Engineer: How does a small helical binder grip a surface where greasy side chains lie among charges and exposed backbone? That is the problem on this ubiquinone biosynthesis protein from Tetradesmus obliquus.

The target is: MTQAEIMKEVMHGLCRPIGGPALRSLIDAHFDDNVVLKNPLFAVKGKEQLYHLFHAWSGLLDDTVQVLDVAAHGNIVLLKVRHNLLLRPLHMAKHALPAVATQLLTVPLIVNAEVETVQTAAGTRITSWVDDISVYSLIFNIVWPSKLFNFWDVVEGALGQGIVAADKAVSSGYRILQPLLAPHAEAALRSADTLLKQRLGWDAGLSSAASKFWA

The starting binder is: MESKLEELLRAFLYYLPRYRELKDERERMSFSDVNSDEDFAEEYRRFRRVRRRQRNLNEFLLQFLALLARLLLGDDDDVDLDEFFRRFGIRR

The predicted pose of the binder on its target:
Amino acid sequence: MTQAEIMKEVMHGLCRPIGGPALRSLIDAHFDDNVVLKNPLFAVKGKEQLYHLFHAWSGLLDDTVQVLDVAAHGNIVLLKVRHNLLLRPLHMAKHALPAVATQLLTVPLIVNAEVETVQTAAGTRITSWVDDISVYSLIFNIVWPSKLFNFWDVVEGALGQGIVAADKAVSSGYRILQPLLAPHAEAALRSADTLLKQRLGWDAGLSSAASKFWA
Amino acid sequence: MESKLEELLRAFLYYLPRYRELKDERERMSFSDVNSDEDFAEEYRRFRRVRRRQRNLNEFLLQFLALLARLLLGDDDDVDLDEFFRRFGIRR
């Protein structure tokens, strides 16, 4: 198998819920004892920490992985990977959800990875795995599903309207909570209008818009 | 007079186009045409340059959100925007 084929097999095996013994066998077969995996949020060292990371990953998330591109030269492999992340409880309940809701709740994430290997008598072993993740894309794909709002196009097409796009995002999230929070929310929105006017000179009209919407 | 919250939000708006540009570059990045040692070395340098830019933007966003949260919770006294702006090259 080429290094590219090995990395595809490893990536798919790490992200699927293949079970603890299968996950340990995968890690033992392909990773060095002293492997370091690092991303912008954390780092793990050694096969035991790596096992617990991906065991937790598969327990919390349904991760549909697509390896989009691979380049390998010497002991370095570059990967471009798409993760499609759905929380495990939502995945388990997806038969009770419309397909549109499942698509909206699935978080896409593009990851560029640099993988370093060594050759041993037992085969290729991964010594370093460094993920390059956009935290901004992660947060905005969770908070603001791209299919409901083309948030980036709105903000970039009208940079002077970035505050408007953020205000629309807040207003949309509020609709989900409105039946529970309406009386307290109107008072809070009046306070927010006052704060935004005082702090930013921004007459947002949040309380007025909310009152009109509920009526 | 401009409050700390207003300065912080202006810094975010200043950085927003940089996130779009880098996001588009990352999504268009491809390794499929790498055919030689020189091609790989060039693509690897580009890969690492893109990664460095992304790490800087990630750090900005995380610190921005932490400072924003503290300001929204009324904890203005301990918020130091001077260090934040110096670190990210933002003119006050």
């Amino acid at each position: 198998m080429t290094q590219a084929e090995i990395m595809k097999e490893v990536m798919h095996g790490l992200c699927r819920p293949i079970g603890g013994p299968a996950l340990r066998s995968l890690i033992d077969a392909h990773f060095d004892d002293n492997v370091v995996l690092k991303n912008p949020l954390f780092a793990v060292k050694g096969k035991e920490q790596l096992y617990h990371l991906f065991h937790a990953w598969s327990g919390l998330l349904d991760d549909t992985v697509q390896v989009l591109d691979v380049a390998a030269h010497g002991n370095i492999v570059l990967l471009k990977v798409r993760h499609n992340l759905l929380l495990r409880p939502l995945h388990m309940a997806k038969h009770a959800l419309p397909a549109v809701a499942t698509q909206l709740l699935t978080v896409p994430l593009i990851v560029n990875a640099e993988v370093e290997t060594v050759q041993t008598a037992a085969g290729t072993r991964i010594t370093s795995w460094v993920d390059d993740i956009s935290v901004y894309s992660l947060i905005f794909n969770i908070v603001w599903p791209s299919k409901l709002f083309n948030f980036w196009d709105v903000v970039e097409g009208a940079l002077g309207q970035g505050i408007v796009a953020a205000d629309k995002a807040v207003s949309s999230g509020y609709r989900i909570l409105q039946p529970l929070l309406a009386p307290h929310a109107e008072a809070a929105l009046r306070s927010a209008d006052t704060l935004l006017k005082q702090r930013l000179g921004w007459d947002a009209g949040l309380s007025s818009a909310a009152s009109k919407f509920w009526a | 007079m401009e409050s700390k919250l207003e300065e912080l939000l202006r810094a975010f708006l200043y950085y927003l186009p940089r996130y779009r540009e880098l996001k588009d570059e990352r999504e268009r990045m491809s390794f499929s045409d790498v055919n030689s040692d020189e091609d790989f070395a060039e693509e690897y340098r580009r890969f690492r340059r893109v990664r460095r830019r992304q790490r800087n933007l990630n750090e900005f966003l995380l610190q921005f959100l932490a400072l924003l949260a503290r300001l929204l919770l009324g904890d203005d006294d301990d918020v130091d925007l001077d260090e934040f702006f110096r670190r990210f090259g933002i003119r006050r």

Analyst: It must cover the greasy patches while giving buried polar groups a partner. Every structure and binding effect here is computed, not measured.

Engineer: The first step mutates the binder: F to H at position 31, D to E at position 37 and R to F at position 48. F31 lies against the target's D69 to A71, L78 and L79, D37 hydrogen-bonds to target H73, and R48 pairs with target E114.

Analyst: Computed binding goes down. H31 loses V70 and a backbone hydrogen bond to D69, E37 merely touches H73, and F48 cannot form the salt bridge. Any of these losses could contribute.

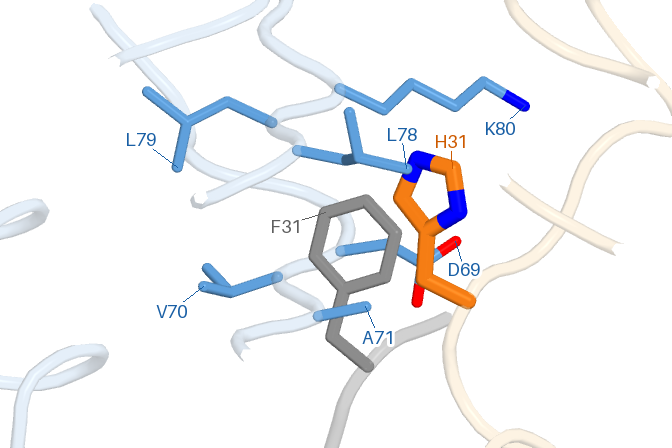
F to H at position 31 near target D69, L78 and L79, with the old side chain gray, the new orange and target residues blue. These views use one predicted model apiece and draw its polar contacts as dashes; a bond that most other predictions lack is treated as absent in the text.

Engineer: Next come S to K at position 32, F to I at position 47 and V to H at position 50. S32's backbone bonds to target D69, F47 covers target L78 and N112 to E114, and V50 grazes target D132.

Analyst: This is inferior by the score. K32 touches D69 without that bond, H50 still only grazes D132, and I47 reaches just L78. A branched side chain probably covers these strands less well than a ring.

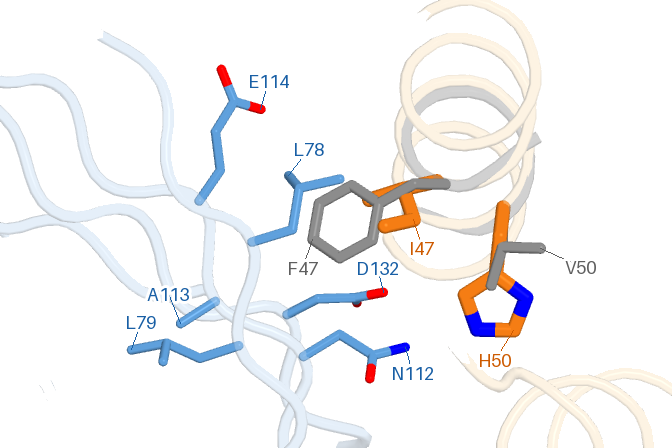
F to I at position 47 and V to H at position 50, near target L78, N112 and D132.

Engineer: What about E to Y at position 6, P to Y at position 17 and Q to R at position 54? E6 is free, P17 brushes target E156, and Q54 rests along target D132 to S134.

Analyst: The calculation disfavors them. The tyrosines find target A209, I163 and V164, and R54 keeps its neighbors, but the binder shifts and its R26 no longer nestles against D132. The added contacts may not repay that displacement.

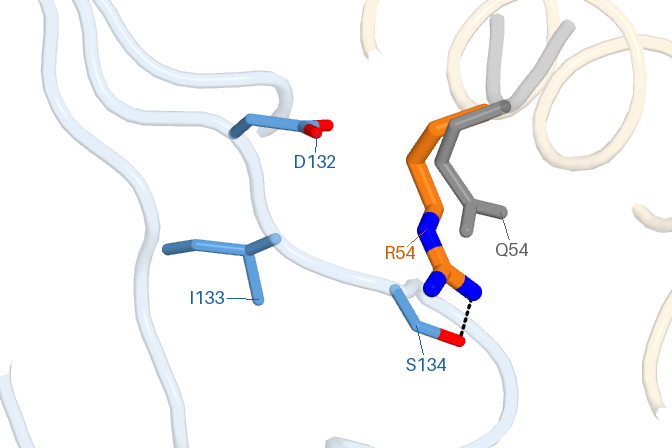
Q to R at position 54 beside target D132 to S134, with the old binder overlaid on the new pose.

Engineer: Suppose Q to R at position 54 comes with S to E at position 3, L to H at position 9 and F to M at position 40. S3 and L9 have no steady partners, while F40 spans target A71 to H73, I76 and L78.

Analyst: Computed binding drops sharply, although R54 forms a salt bridge with D132 and H9 meets target G160. E3 stays free. M40 loses A72 and I76, suggesting that this patch suits a broad ring.

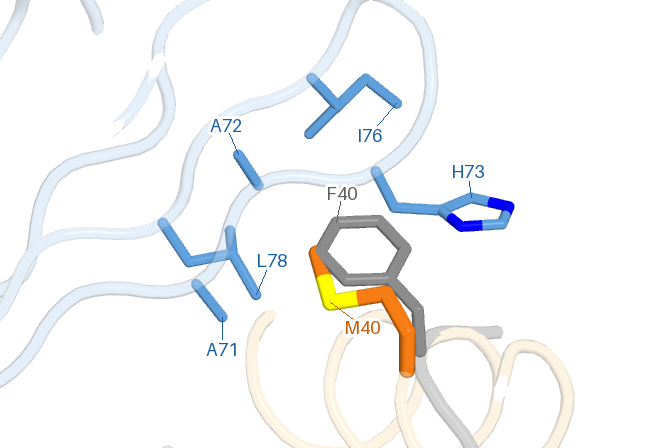
F to M at position 40 near target H73, I76 and L78, with the old binder overlaid on the new pose.

Engineer: Take L to E at position 9, R to A at position 26, F to V at position 31 and V to I at position 50. Besides the contacts already described, R26 makes a salt bridge with target D132 and bonds to the backbone of target I110 and D132.

Analyst: That is expected to reduce affinity greatly. A26 manages only a backbone bond to target N112, V31 loses L79, and E9 and I50 touch nothing steadily. Binder R51 and R55 now pair with D132, but probably cannot replace R26's network.

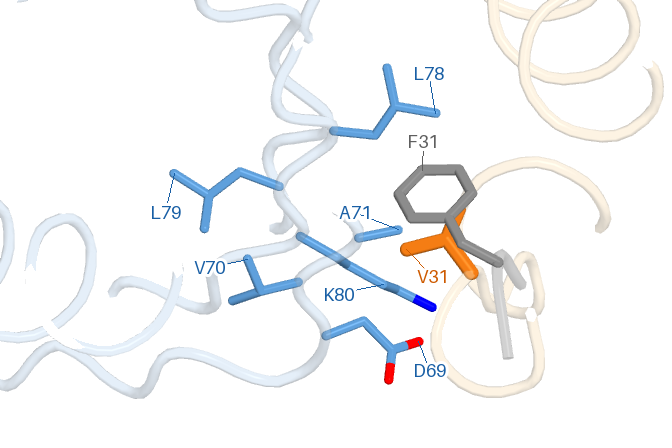
F to V at position 31 near target D69, L78 and L79.

Engineer: Consider Y to I at position 19, V to P at position 34, F to Y at position 47 and L to V at position 61. Y19 and L61 touch target Y136, L61 also touches V135, V34 is free, and F47 covers the strands.

Analyst: This is superior by the score and becomes the parent. Y47 keeps a ring on L78 and adds a hydrogen bond to E114's backbone. P34 meets H73, perhaps stiffening its loop, and binder D33 bonds to target A72's backbone. I19 and V61 retain Y136. No mutation can be credited alone.

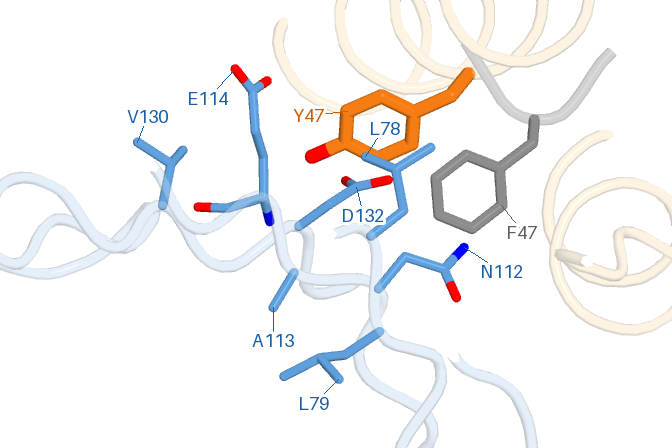
F to Y at position 47 near target L78, N112 and E114.

Engineer: On that parent, try E to Q at position 6, E to Q at position 43 and R to L at position 70. Here E6 touches target I163, E43 skims A71 and L78, and R70 contacts target A204 and L206.

Analyst: Computed binding is about the same, so the parent stays. Q6 and L70 lose their partners and Q43 still only skims, suggesting these contacts are peripheral.

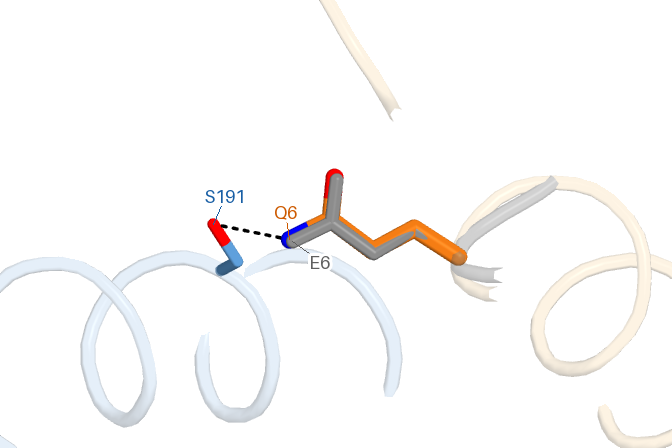
E to Q at position 6 with target S191, the old binder overlaid on the new pose.

Engineer: Now E to F at position 6, R to Y at position 20, F to N at position 40 and D to N at position 78. E6 touches I163, and F40 covers H73, I76 and L78. R20 pairs with target D153 and E156, and binder D78 with target K212.

Analyst: These are strongly disfavored by the calculation. The binder moves, F6 and N78 are unpartnered, and Y20 trades its salt bridges for Y136. N40 bonds to H73 but abandons I76 and L78, plausibly a costly loss of hydrophobic cover.

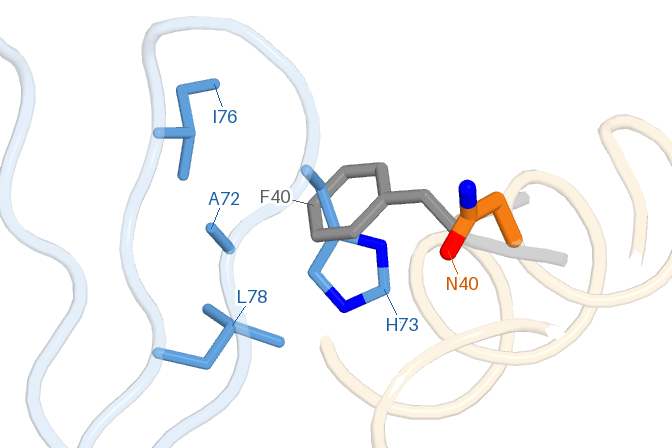
F to N at position 40 near target H73, I76 and L78.

Engineer: What follows from Y to S at position 47, L to F at position 62, R to Y at position 70 and L to F at position 73? Y47 covers the strands, L62 touches target V135 and L196, R70 holds A204 and L206, and L73 meets target A210 and F213.

Analyst: Computed binding goes down and the pose changes. F62 reaches target P40 and L41, but Y70 and F73 find no steady partner. S47 hardly reaches L78, again suggesting a need for a ring there.

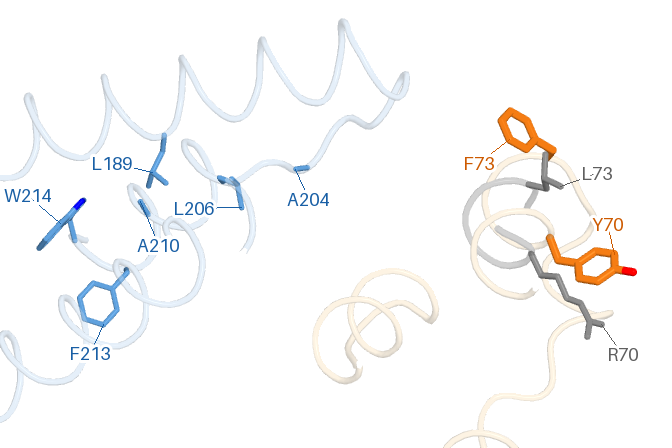
L to F at position 73 and R to Y at position 70, near target L206, A210 and F213.

Engineer: And S to W at position 32, Q to Y at position 54, L to V at position 67 and R to Y at position 70? S32 grazes target V70 and A71, L67 grazes target W202, and Q54 and R70 sit as before.

Analyst: The result is far inferior by the score. W32 makes little contact, and V67 and Y70 nothing steady. Y54 bonds to S134 but leaves D132 and I133, perhaps fitting poorly. Binder D33, P34 and D37 also lose their hold around A72 and H73.

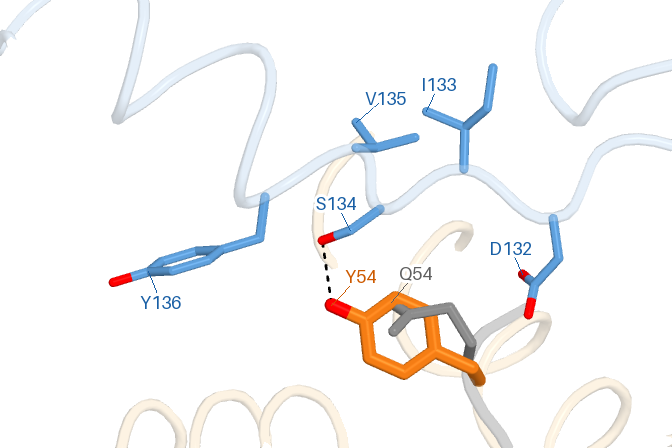
Q to Y at position 54 beside target D132 to S134.

Engineer: Next are Y to F at position 44, N to R at position 58 and E to Y at position 59. Y44 covers I76 and L78 and bonds to E114, N58 bonds to the backbone of target I133 and V135, and E59 touches target L200.

Analyst: Expect a large reduction in affinity. F44 lacks the hydroxyl for E114, Y59 loses L200, and R58 contacts P40 and Y136 in a shifted pose. Asparagine's short amide probably matches the exposed backbone better.

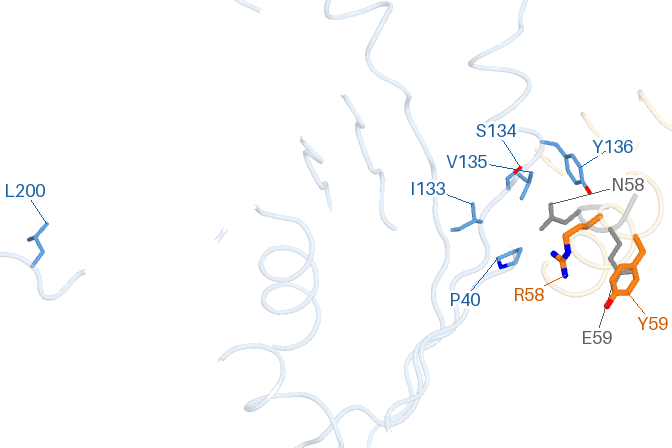
N to R at position 58 and E to Y at position 59, near target I133, V135 and L200.

Engineer: How about S to I at position 36, R to H at position 48 and L to W at position 67? S36 brushes H73, R48 pairs with E114, and L67 brushes W202.

Analyst: The calculation disfavors this step. The binder shifts, I36 and W67 lack partners, and H48 offers E114 a hydrogen bond instead of a salt bridge. Losing that positive charge may matter.

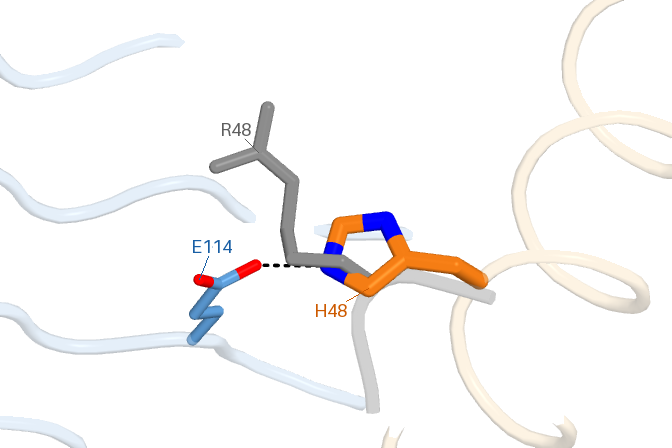
R to H at position 48 beside target E114.

Engineer: Take L to I at position 5, R to Y at position 26, S to F at position 30 and F to H at position 40. L5 touches target D167, S30 skims D69, and R26 and F40 hold their usual sites.

Analyst: Computed binding falls steeply. F30 leans on D69, but I5 loses contact and H40 only grazes H73. Y26 bonds to D132's backbone without complementing its charge. Both the lost salt bridge and the uncovered patch are plausible causes.

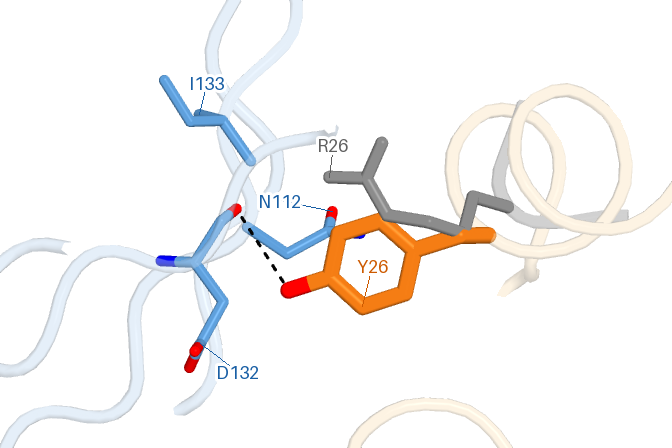
R to Y at position 26 near target N112 and D132, with the old binder overlaid on the new pose.

Engineer: What of L to F at position 13, D to E at position 37 and L to A at position 73? L13 touches target L159, D37 bonds to target H73, and L73 meets A210 and F213.

Analyst: It is level with the parent by the score, and is not kept. F13 moves to target W152, E37 touches H73 without the bond, and A73 loses contact. The leucine's contacts may be dispensable.

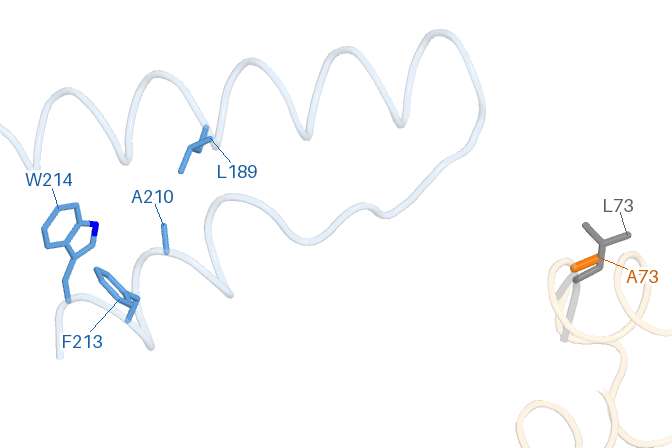
L to A at position 73 near target A210 and F213.

Engineer: Then K to E at position 23, S to T at position 30 and L to A at position 73? K23 grazes target S137, S30 skims D69, and L73 is as before.

Analyst: These are expected to enhance affinity and are kept. E23 accepts hydrogen bonds from target S134 and S137 and rests against Y136. T30 still skims D69, A73 is free, and Y47 loses its bond to E114's backbone. Pairing carboxylate with serine hydroxyls is the likeliest gain, though it is not isolated.

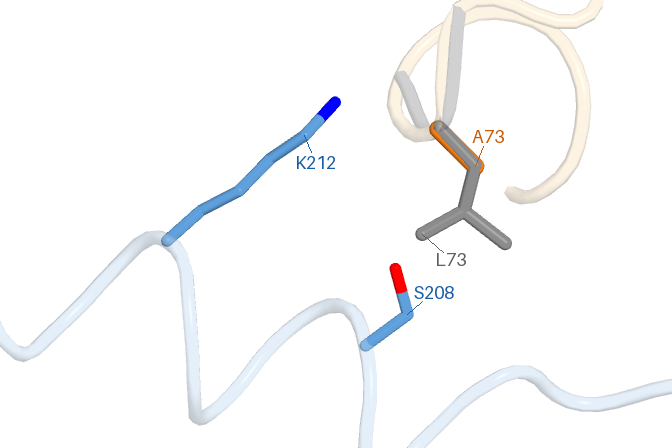
L to A at position 73 near target S208 and K212, with the old binder overlaid on the new pose.

Engineer: Which design is best overall?

Analyst: This last one, which carries the mutations at positions 19, 23, 30, 34, 47, 61 and 73. It is superior to the start by the score, with a confidently predicted interface.

Its sequence is: MESKLEELLRAFLYYLPRIRELEDERERMTFSDPNSDEDFAEEYRRYRRVRRRQRNLNEFVLQFLALLARLLAGDDDDVDLDEFFRRFGIRR

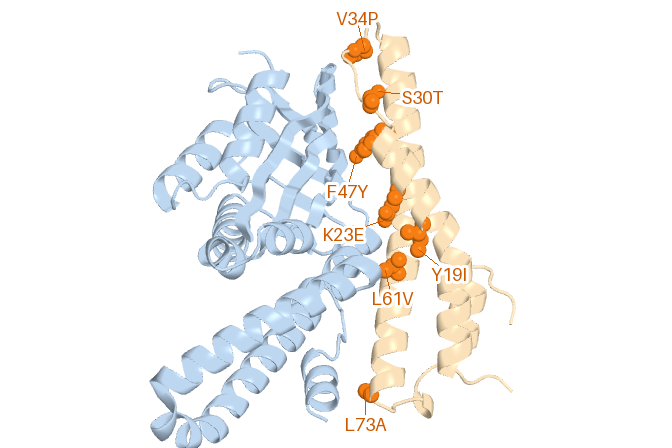
The final complex, with the target pale blue, the binder pale orange and side chains differing from the start as orange spheres.

Engineer: What does this target want from a binder?

Analyst: The predictions favor aromatic rings at binder positions 31, 40, 44 and 47, over the strands around target I76 and L78. They favor arginine at 26 for target D132, arginines at 48 and 51 and a hydroxyl at 44 for E114, and amides at 54 and 58 along D132 to V135. Hydrophobic residues at 12, 16, 19, 61 and 62 surround target V135 and Y136, with glutamate at 23 facing the neighboring serines. Because mutations came in groups, these preferences are inferences. They argue against shrinking the rings, removing the paired charges, or adding bulk at the edges merely for more contact.